Student: How does a nanobody grip a surface that mixes greasy side chains with charged ones, covering the first without stranding the second away from water? That is the problem on the dynein light chain roadblock.

The target sequence is: MAEVEETLKRIQSQKGVQGIIVVNSEGIPIKSTVDNSTTMQYAGLMHNLIMKARGTVRDIDPQNDLTFLRIRSKKNEIMVAPDKDYFLIVIQNPTE

The starting nanobody is: QVQLVESGGGLVQAGGSLRLSCAASGYTDNFLIMGWFRQAPGKEREGVAAMILKIGLLLYADSVKGRFTISRDKGKNTVYLQMDSLKPEDTATYYCAALVISSSGKLTVHWGQGTQVTVSS

Tutor: The site spans a helix, several strands and nearby loops, so both shape and charge need matching. All structures and outcomes here are computed, not measured, and a ranking only predicts binding. Numbering runs sequentially along each chain, with no antibody scheme, and mutations are always in the binder.

Student: The first round combines L32I, I52V, L59F and L99G. On the target, Leu32 touches Val22 and Tyr86, Ile52 touches Val90, Leu59 meets Gln14 and Val17, and Leu99 meets Leu8. What happens?

Tutor: The variant ranks far lower, and the starting design remains the current lead. No reliable bound arrangement emerges. Disturbing several hydrophobic contacts at once may be too much, but no single mutation can be blamed.

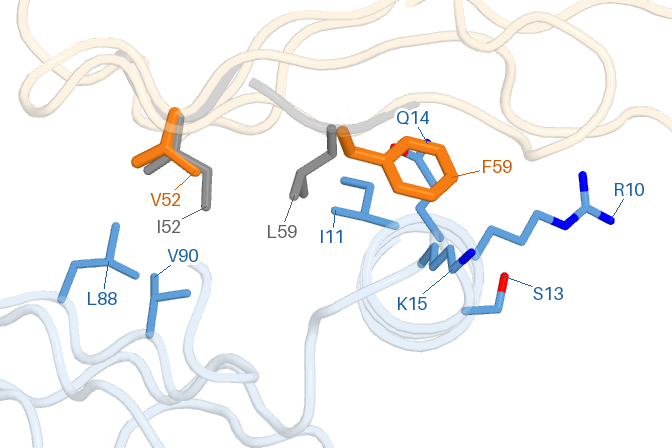
L59F and I52V are overlaid on the earlier pose near target Gln14 and Val90, with old side chains gray, new ones orange and target residues blue. Here and below, any dashes link polar atoms that lie close in one sampled model; the text goes by what most predictions agree on, which may be fewer bonds.

Student: What about L99I alone, where the CDR3 leucine rests on the target's Leu8?

Tutor: It ranks about level and is not kept. Isoleucine reaches target Thr7 as well as Leu8, so either isomer seems to suit this stretch of helix.

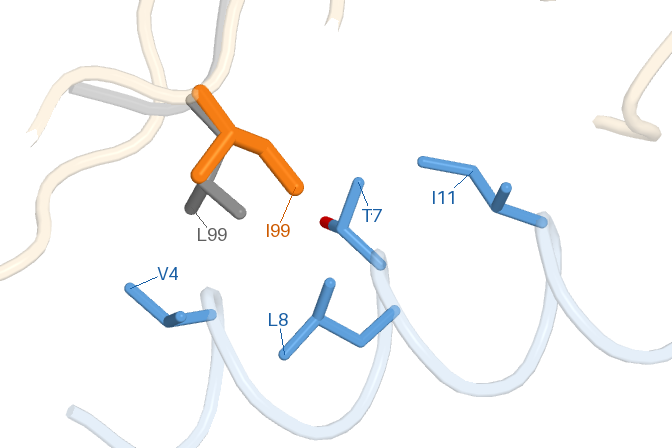
L99I is shown with target Val4, Thr7, Leu8 and Ile11.

Student: And S103N? This CDR3 serine only grazes the target's Asp85.

Tutor: The ranking hardly moves, so the lead stands. Asparagine merely brushes target Lys84 and Asp85, probably too loosely to matter.

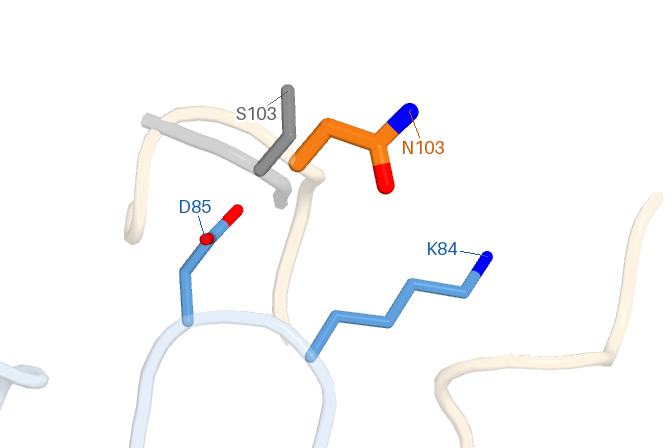
S103N is shown beside target Lys84 and Asp85.

Student: Next come I52A and L57T in CDR2, where Ile52 lies against target Val90 and Leu57 against target Gln92.

Tutor: The pair ranks lower and is dropped. Ala52 scarcely reaches target Leu88, while Thr57 lies on target Met79. The binder gains a backbone hydrogen bond to the target's Tyr86, but loses one to its Gln14, along with packing on its Phe68 and Tyr86. Smaller side chains plausibly cover the strands less well, though their effects cannot be separated.

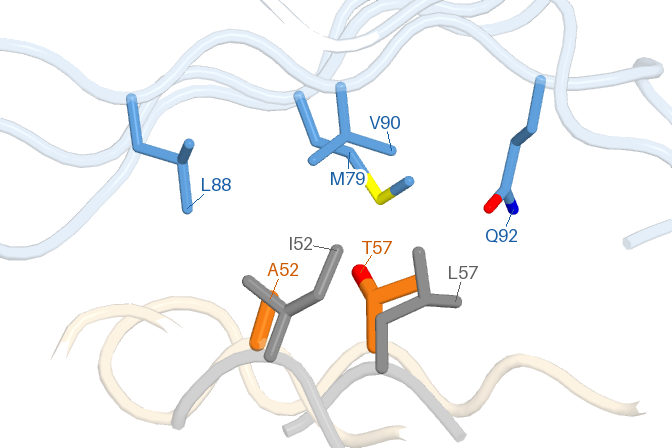
I52A and L57T are shown with target Met79, Leu88, Val90 and Gln92.

Student: Does G105S matter? That CDR3 glycine makes faint contact with the target's Ile30.

Tutor: It ranks much the same, and glycine stays. Serine settles against target Ile30, but a small polar group probably gains little from a hydrocarbon neighbour.

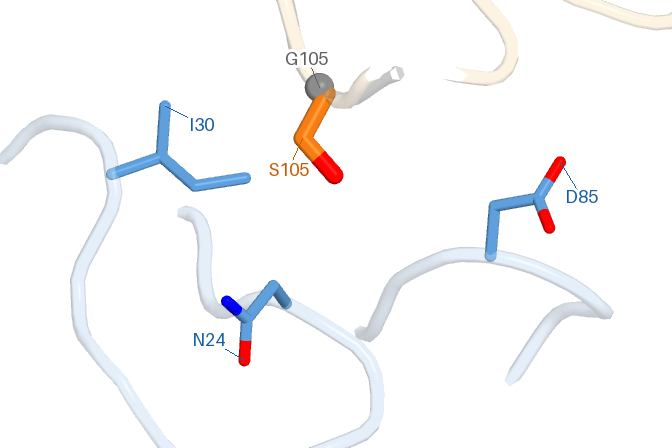
G105S is shown near target Asn24, Ile30 and Asp85.

Student: Nearby, Leu107 sits against the target's Val4, Ile30 and Lys31. How does L107S fare?

Tutor: It ranks lower, so leucine remains. Of those target partners, serine keeps only Val4. Binder Ile55 picks up target Val90, but that apparently cannot make up for the lost nonpolar cover.

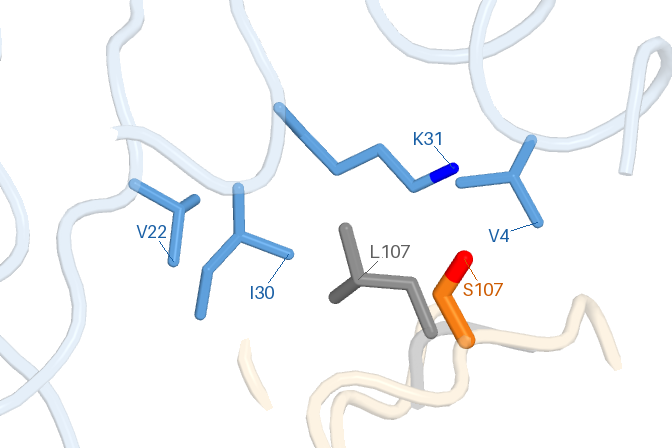
L107S is shown with target Val4, Val22, Ile30 and Lys31.

Student: Now L57F with S103N. Leu57 contacts target Gln92, and Ser103 skims target Asp85.

Tutor: The ranking is essentially unchanged, and neither is adopted. Phe57 spans target Met79 and Gln92, binder Ile52 gains target Leu88, and Asn103 has no lasting partner. There seems to be room for a ring at 57, but no evident reward.

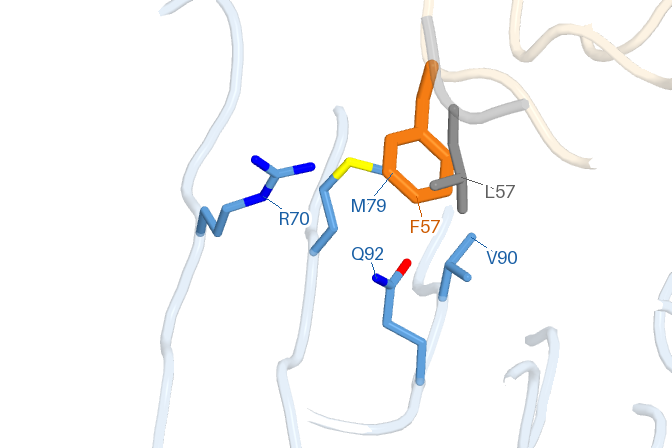
L57F is shown with target Arg70, Met79, Val90 and Gln92.

Student: What of K54R and L59D in CDR2? Lys54 lightly touches target Ala81 and Asp83, while Leu59 lies on target Gln14 and Val17.

Tutor: Together they rank lower and are discarded. Arg54 forms a salt bridge with target Asp83 and hydrogen bonds to the backbone of target Thr67 and Pro82. Asp59 pairs with target Arg10 and hydrogen bonds to target Gln14. However, binder Phe37 and Arg45 lose that same Arg10. The new polar bonds may not repay the displaced contacts and the cost of stripping water from charges.

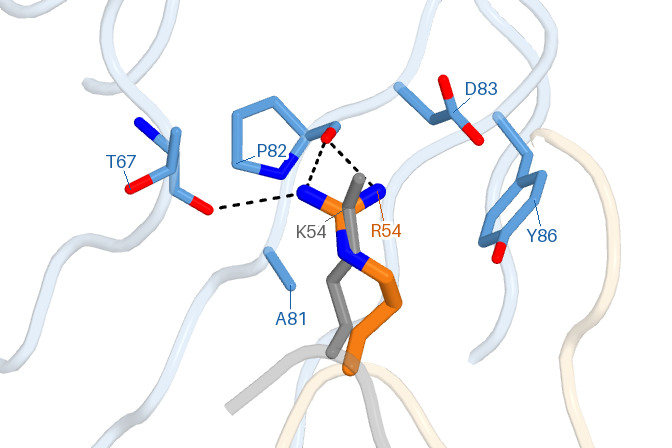
K54R is shown with target Thr67, Ala81, Pro82 and Asp83.

Student: Then there are A50H, L57H and L59Q in CDR2, with I101M in CDR3. On the target, Ala50 grazes Gln14, Leu57 meets Gln92, Leu59 meets Gln14 and Val17, and Ile101 meets Tyr86.

Tutor: This set ranks below the lead, which stays. His50 hydrogen bonds to target Gln14, His57 and Gln59 do so to target Gln92, and Met101 retains target Tyr86. Binder Tyr60 loses its backbone bond to Gln14, and binder Leu99 leaves target Leu8. Perhaps the new bonds only replace ones made with water, but the individual effects are unknown.

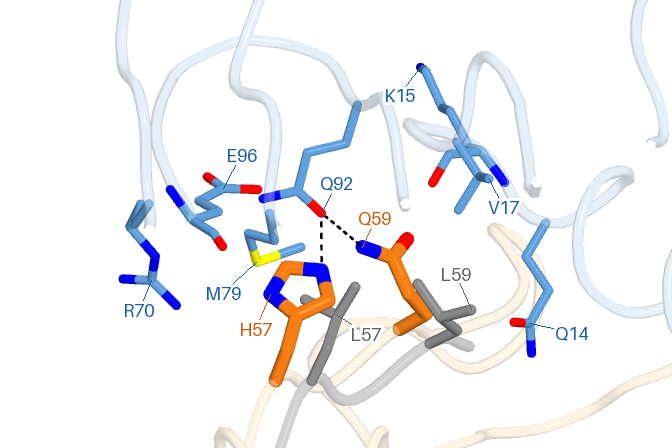
L57H and L59Q are shown near target Gln14, Val17, Met79 and Gln92.

Student: How about L107I, again at the leucine facing target Val4, Ile30 and Lys31?

Tutor: It comes out roughly even and is not retained. Isoleucine trades target Ile30 for Val22 while holding the rest, which suggests that similar nonpolar bulk does a similar job.

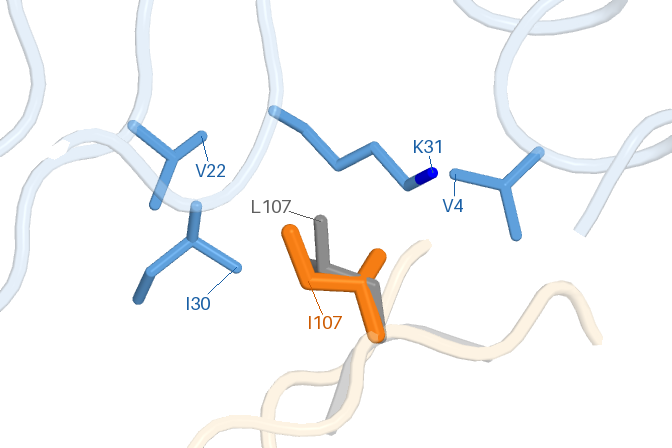
L107I is shown with target Val4, Val22, Ile30 and Lys31.

Student: The next round joins F31L, I55M, L59G and S102T. Phe31 in CDR1 and Ser102 in CDR3 have no consistent partners. Ile55 touches target Phe68, Met79 and Ala81, and Leu59 touches target Gln14 and Val17.

Tutor: This one ranks higher, and all four mutations enter the current lead. Met55 keeps the old partners and adds target Val80, Leu88 and Val90, as a flexible chain might by following the hydrophobic surface. Gly59 only skims the target, and Leu31 and Thr102 still make no regular contact. The binder also shifts: its Ile33, Phe37 and Ala50 now meet target Thr7, Glu6 and Arg10, respectively, while its Arg45 loses a backbone bond to Arg10. This round alone cannot assign the credit.

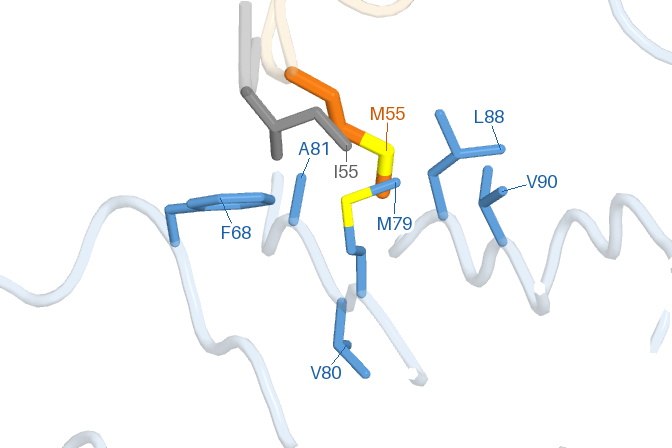
I55M is shown with target Phe68, Met79, Val80, Ala81, Leu88 and Val90.

Student: In this lead, Leu107 rests on target Val4 and Lys31. What does L107V do?

Tutor: It ranks far lower and is set aside. Valine keeps both partners and adds target Ile30, but binder Trp111 loses its hydrogen bond to target Glu3, and binder Ala50 leaves target Arg10. The shorter side chain may alter how the binder sits, though these contacts hardly explain so large a drop.

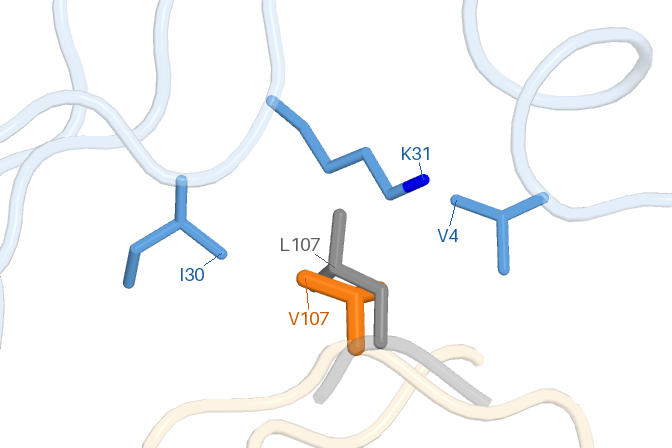
L107V is shown with target Val4, Ile30 and Lys31.

Student: And A50L, where alanine now touches the target's Arg10 and Ile11?

Tutor: There is no real change in rank, so alanine stays. Leucine adds target Thr7, and binder Ile33 regains target Ile11. Extra hydrocarbon apparently fits here without helping.

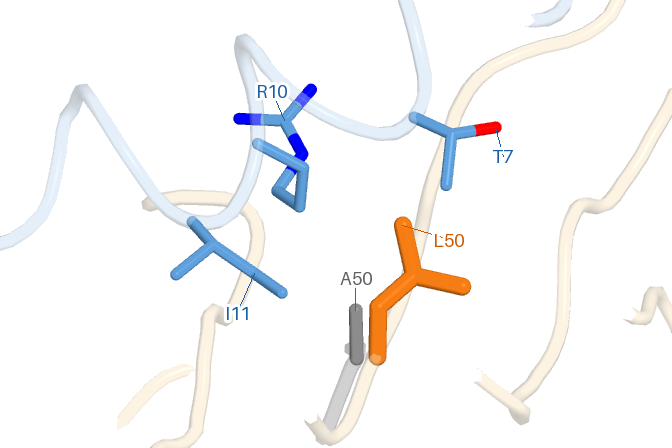
A50L is shown with target Thr7, Arg10 and Ile11.

Student: G59L restores the original residue, where glycine just brushes target Arg10, Ile11 and Gln14. What follows?

Tutor: The reversal ranks lower, and glycine is kept. Leucine returns to target Gln14 and Val17, binder Phe37 and Arg45 return to target Arg10, and the helix contacts gained in the shift disappear. This isolates a contribution from Gly59, probably because having no side chain permits the shifted seating.

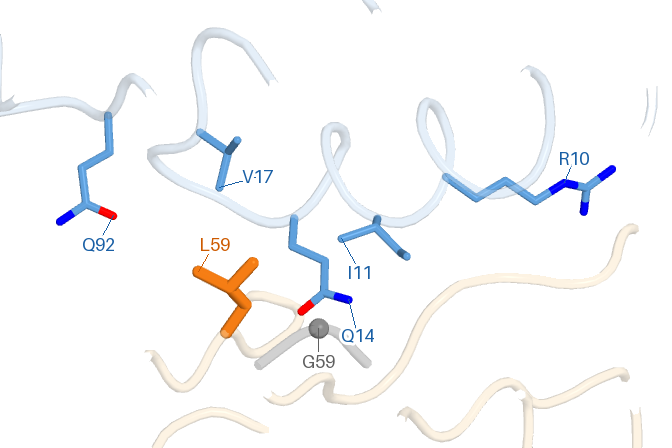
G59L is shown with target Arg10, Ile11, Gln14 and Val17.

Student: What about L107F, at the leucine against target Val4 and Lys31?

Tutor: Phenylalanine ranks lower and is not carried forward. It adds target Val22 and Ile30, but binder Leu32 loses Val22, and binder Trp111 loses its hydrogen bond to target Glu3. The ring may be crowding its neighbours.

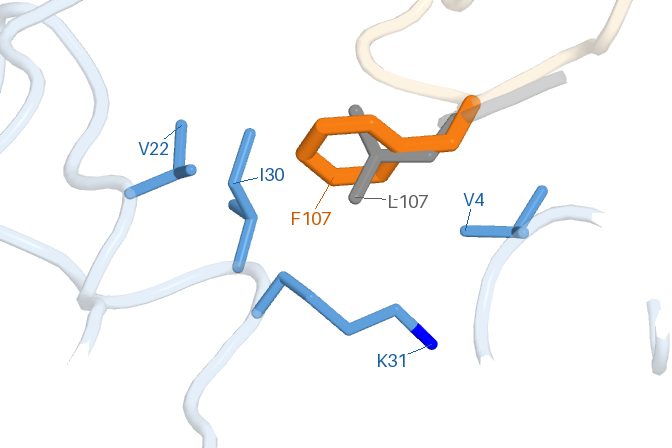
L107F is shown with target Val4, Val22, Ile30 and Lys31.

Student: Next are M51P and I52V in CDR2. Met51 grazes target Ile11, and Ile52 presses on target Ile11 and Leu88.

Tutor: They rank far below the lead, which is unchanged. Pro51 has no stable target contact, Val52 hardly reaches Leu88, and the helix contacts gained in the shift are lost. Proline may distort the backbone while valine leaves a gap. Every variant that shrinks Ile52 ranks lower, but each carries other mutations too.

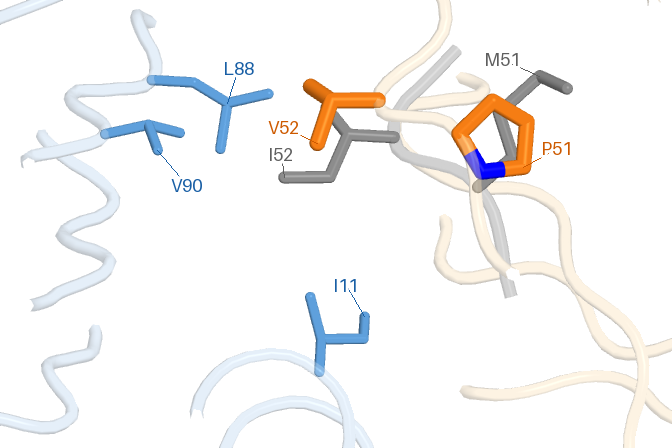
M51P and I52V are shown with target Ile11, Leu88 and Val90.

Student: Suppose L99I and L107V come together. Leu99 now touches target Val4 and Thr7, and Leu107 touches target Val4 and Lys31.

Tutor: The combination ranks higher and becomes the current lead. Both residues keep their partners. Binder Asn30, Leu32 and Phe37 gain target Asp85, Leu88 and Glu3, respectively, while contacts with target Val22, Glu6 and Arg10 are lost. Yet L107V alone ranks far lower, and L99I makes no difference in the starting design. Since both touch Val4, their shapes may complement each other, though the contacts do not show how.

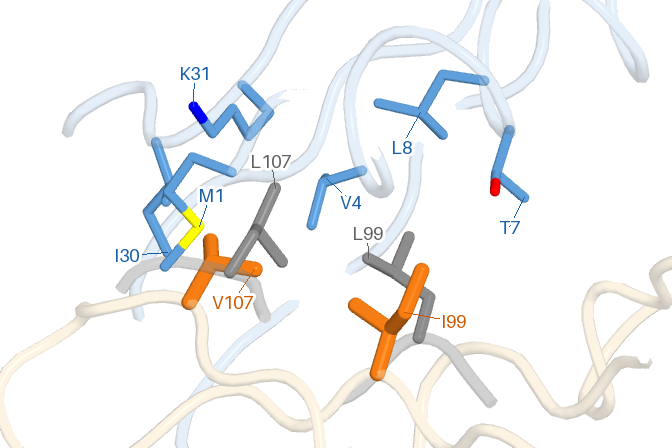
L99I and L107V are shown with target Val4, Thr7, Ile30 and Lys31.

Student: And A50E? In this lead, alanine has only glancing contact with target Thr7, Arg10 and Ile11.

Tutor: It ranks higher and is kept. Glutamate lies against those same residues and forms a salt bridge with Arg10. Leucine reaches them too in the previous lead without benefit, so the charge is the likely advantage.

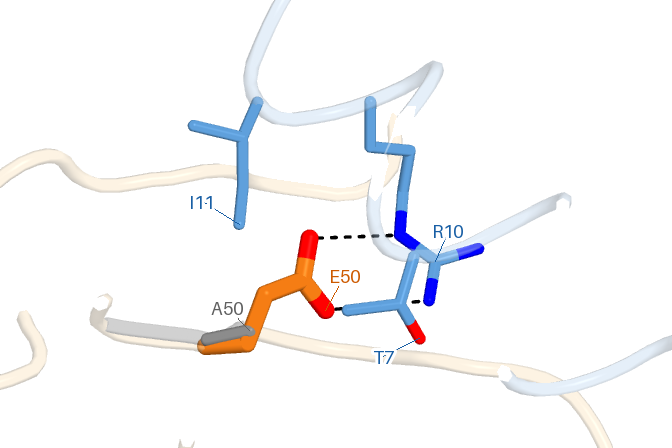
A50E is shown with target Thr7, Arg10 and Ile11.

Student: Which design is best overall?

Tutor: This last one, carrying F31L, A50E, I55M, L59G, L99I, S102T and L107V. It ranks far higher than the start, and its interface is predicted with confidence.

Its sequence is: QVQLVESGGGLVQAGGSLRLSCAASGYTDNLLIMGWFRQAPGKEREGVAEMILKMGLLGYADSVKGRFTISRDKGKNTVYLQMDSLKPEDTATYYCAAIVITSSGKVTVHWGQGTQVTVSS

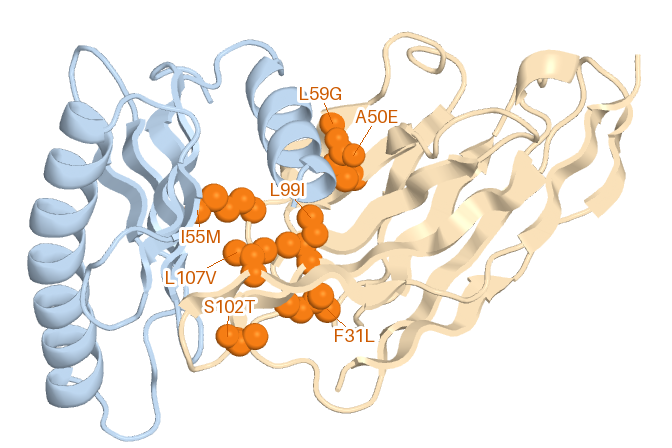
The final complex is shown with the target pale blue, the binder pale orange and the changed side chains as orange spheres.

Student: So what does this target want from a binder?

Tutor: The predictions favor hydrophobic cover with well-placed charges around it. In the best model, binder Leu32, Ile52, Met55, Leu57 and Ile101 cover the target's strands, including Met79, Tyr86, Leu88 and Val90. Binder Ile99 and Val107 meet the helix at target Val4 and are favored as a pair. Binder Glu50 pairs with target Arg10 and Lys54 with target Asp83, while binder Tyr27 and Asn30 hydrogen bond to the target loop around Lys84. Glycine is favored over leucine at binder position 59.

The predictions disfavor serine or phenylalanine at binder position 107, and valine there without Ile99. Less certainly, they argue against shrinking Ile52, putting proline at 51, or adding polar bonds that displace existing contacts.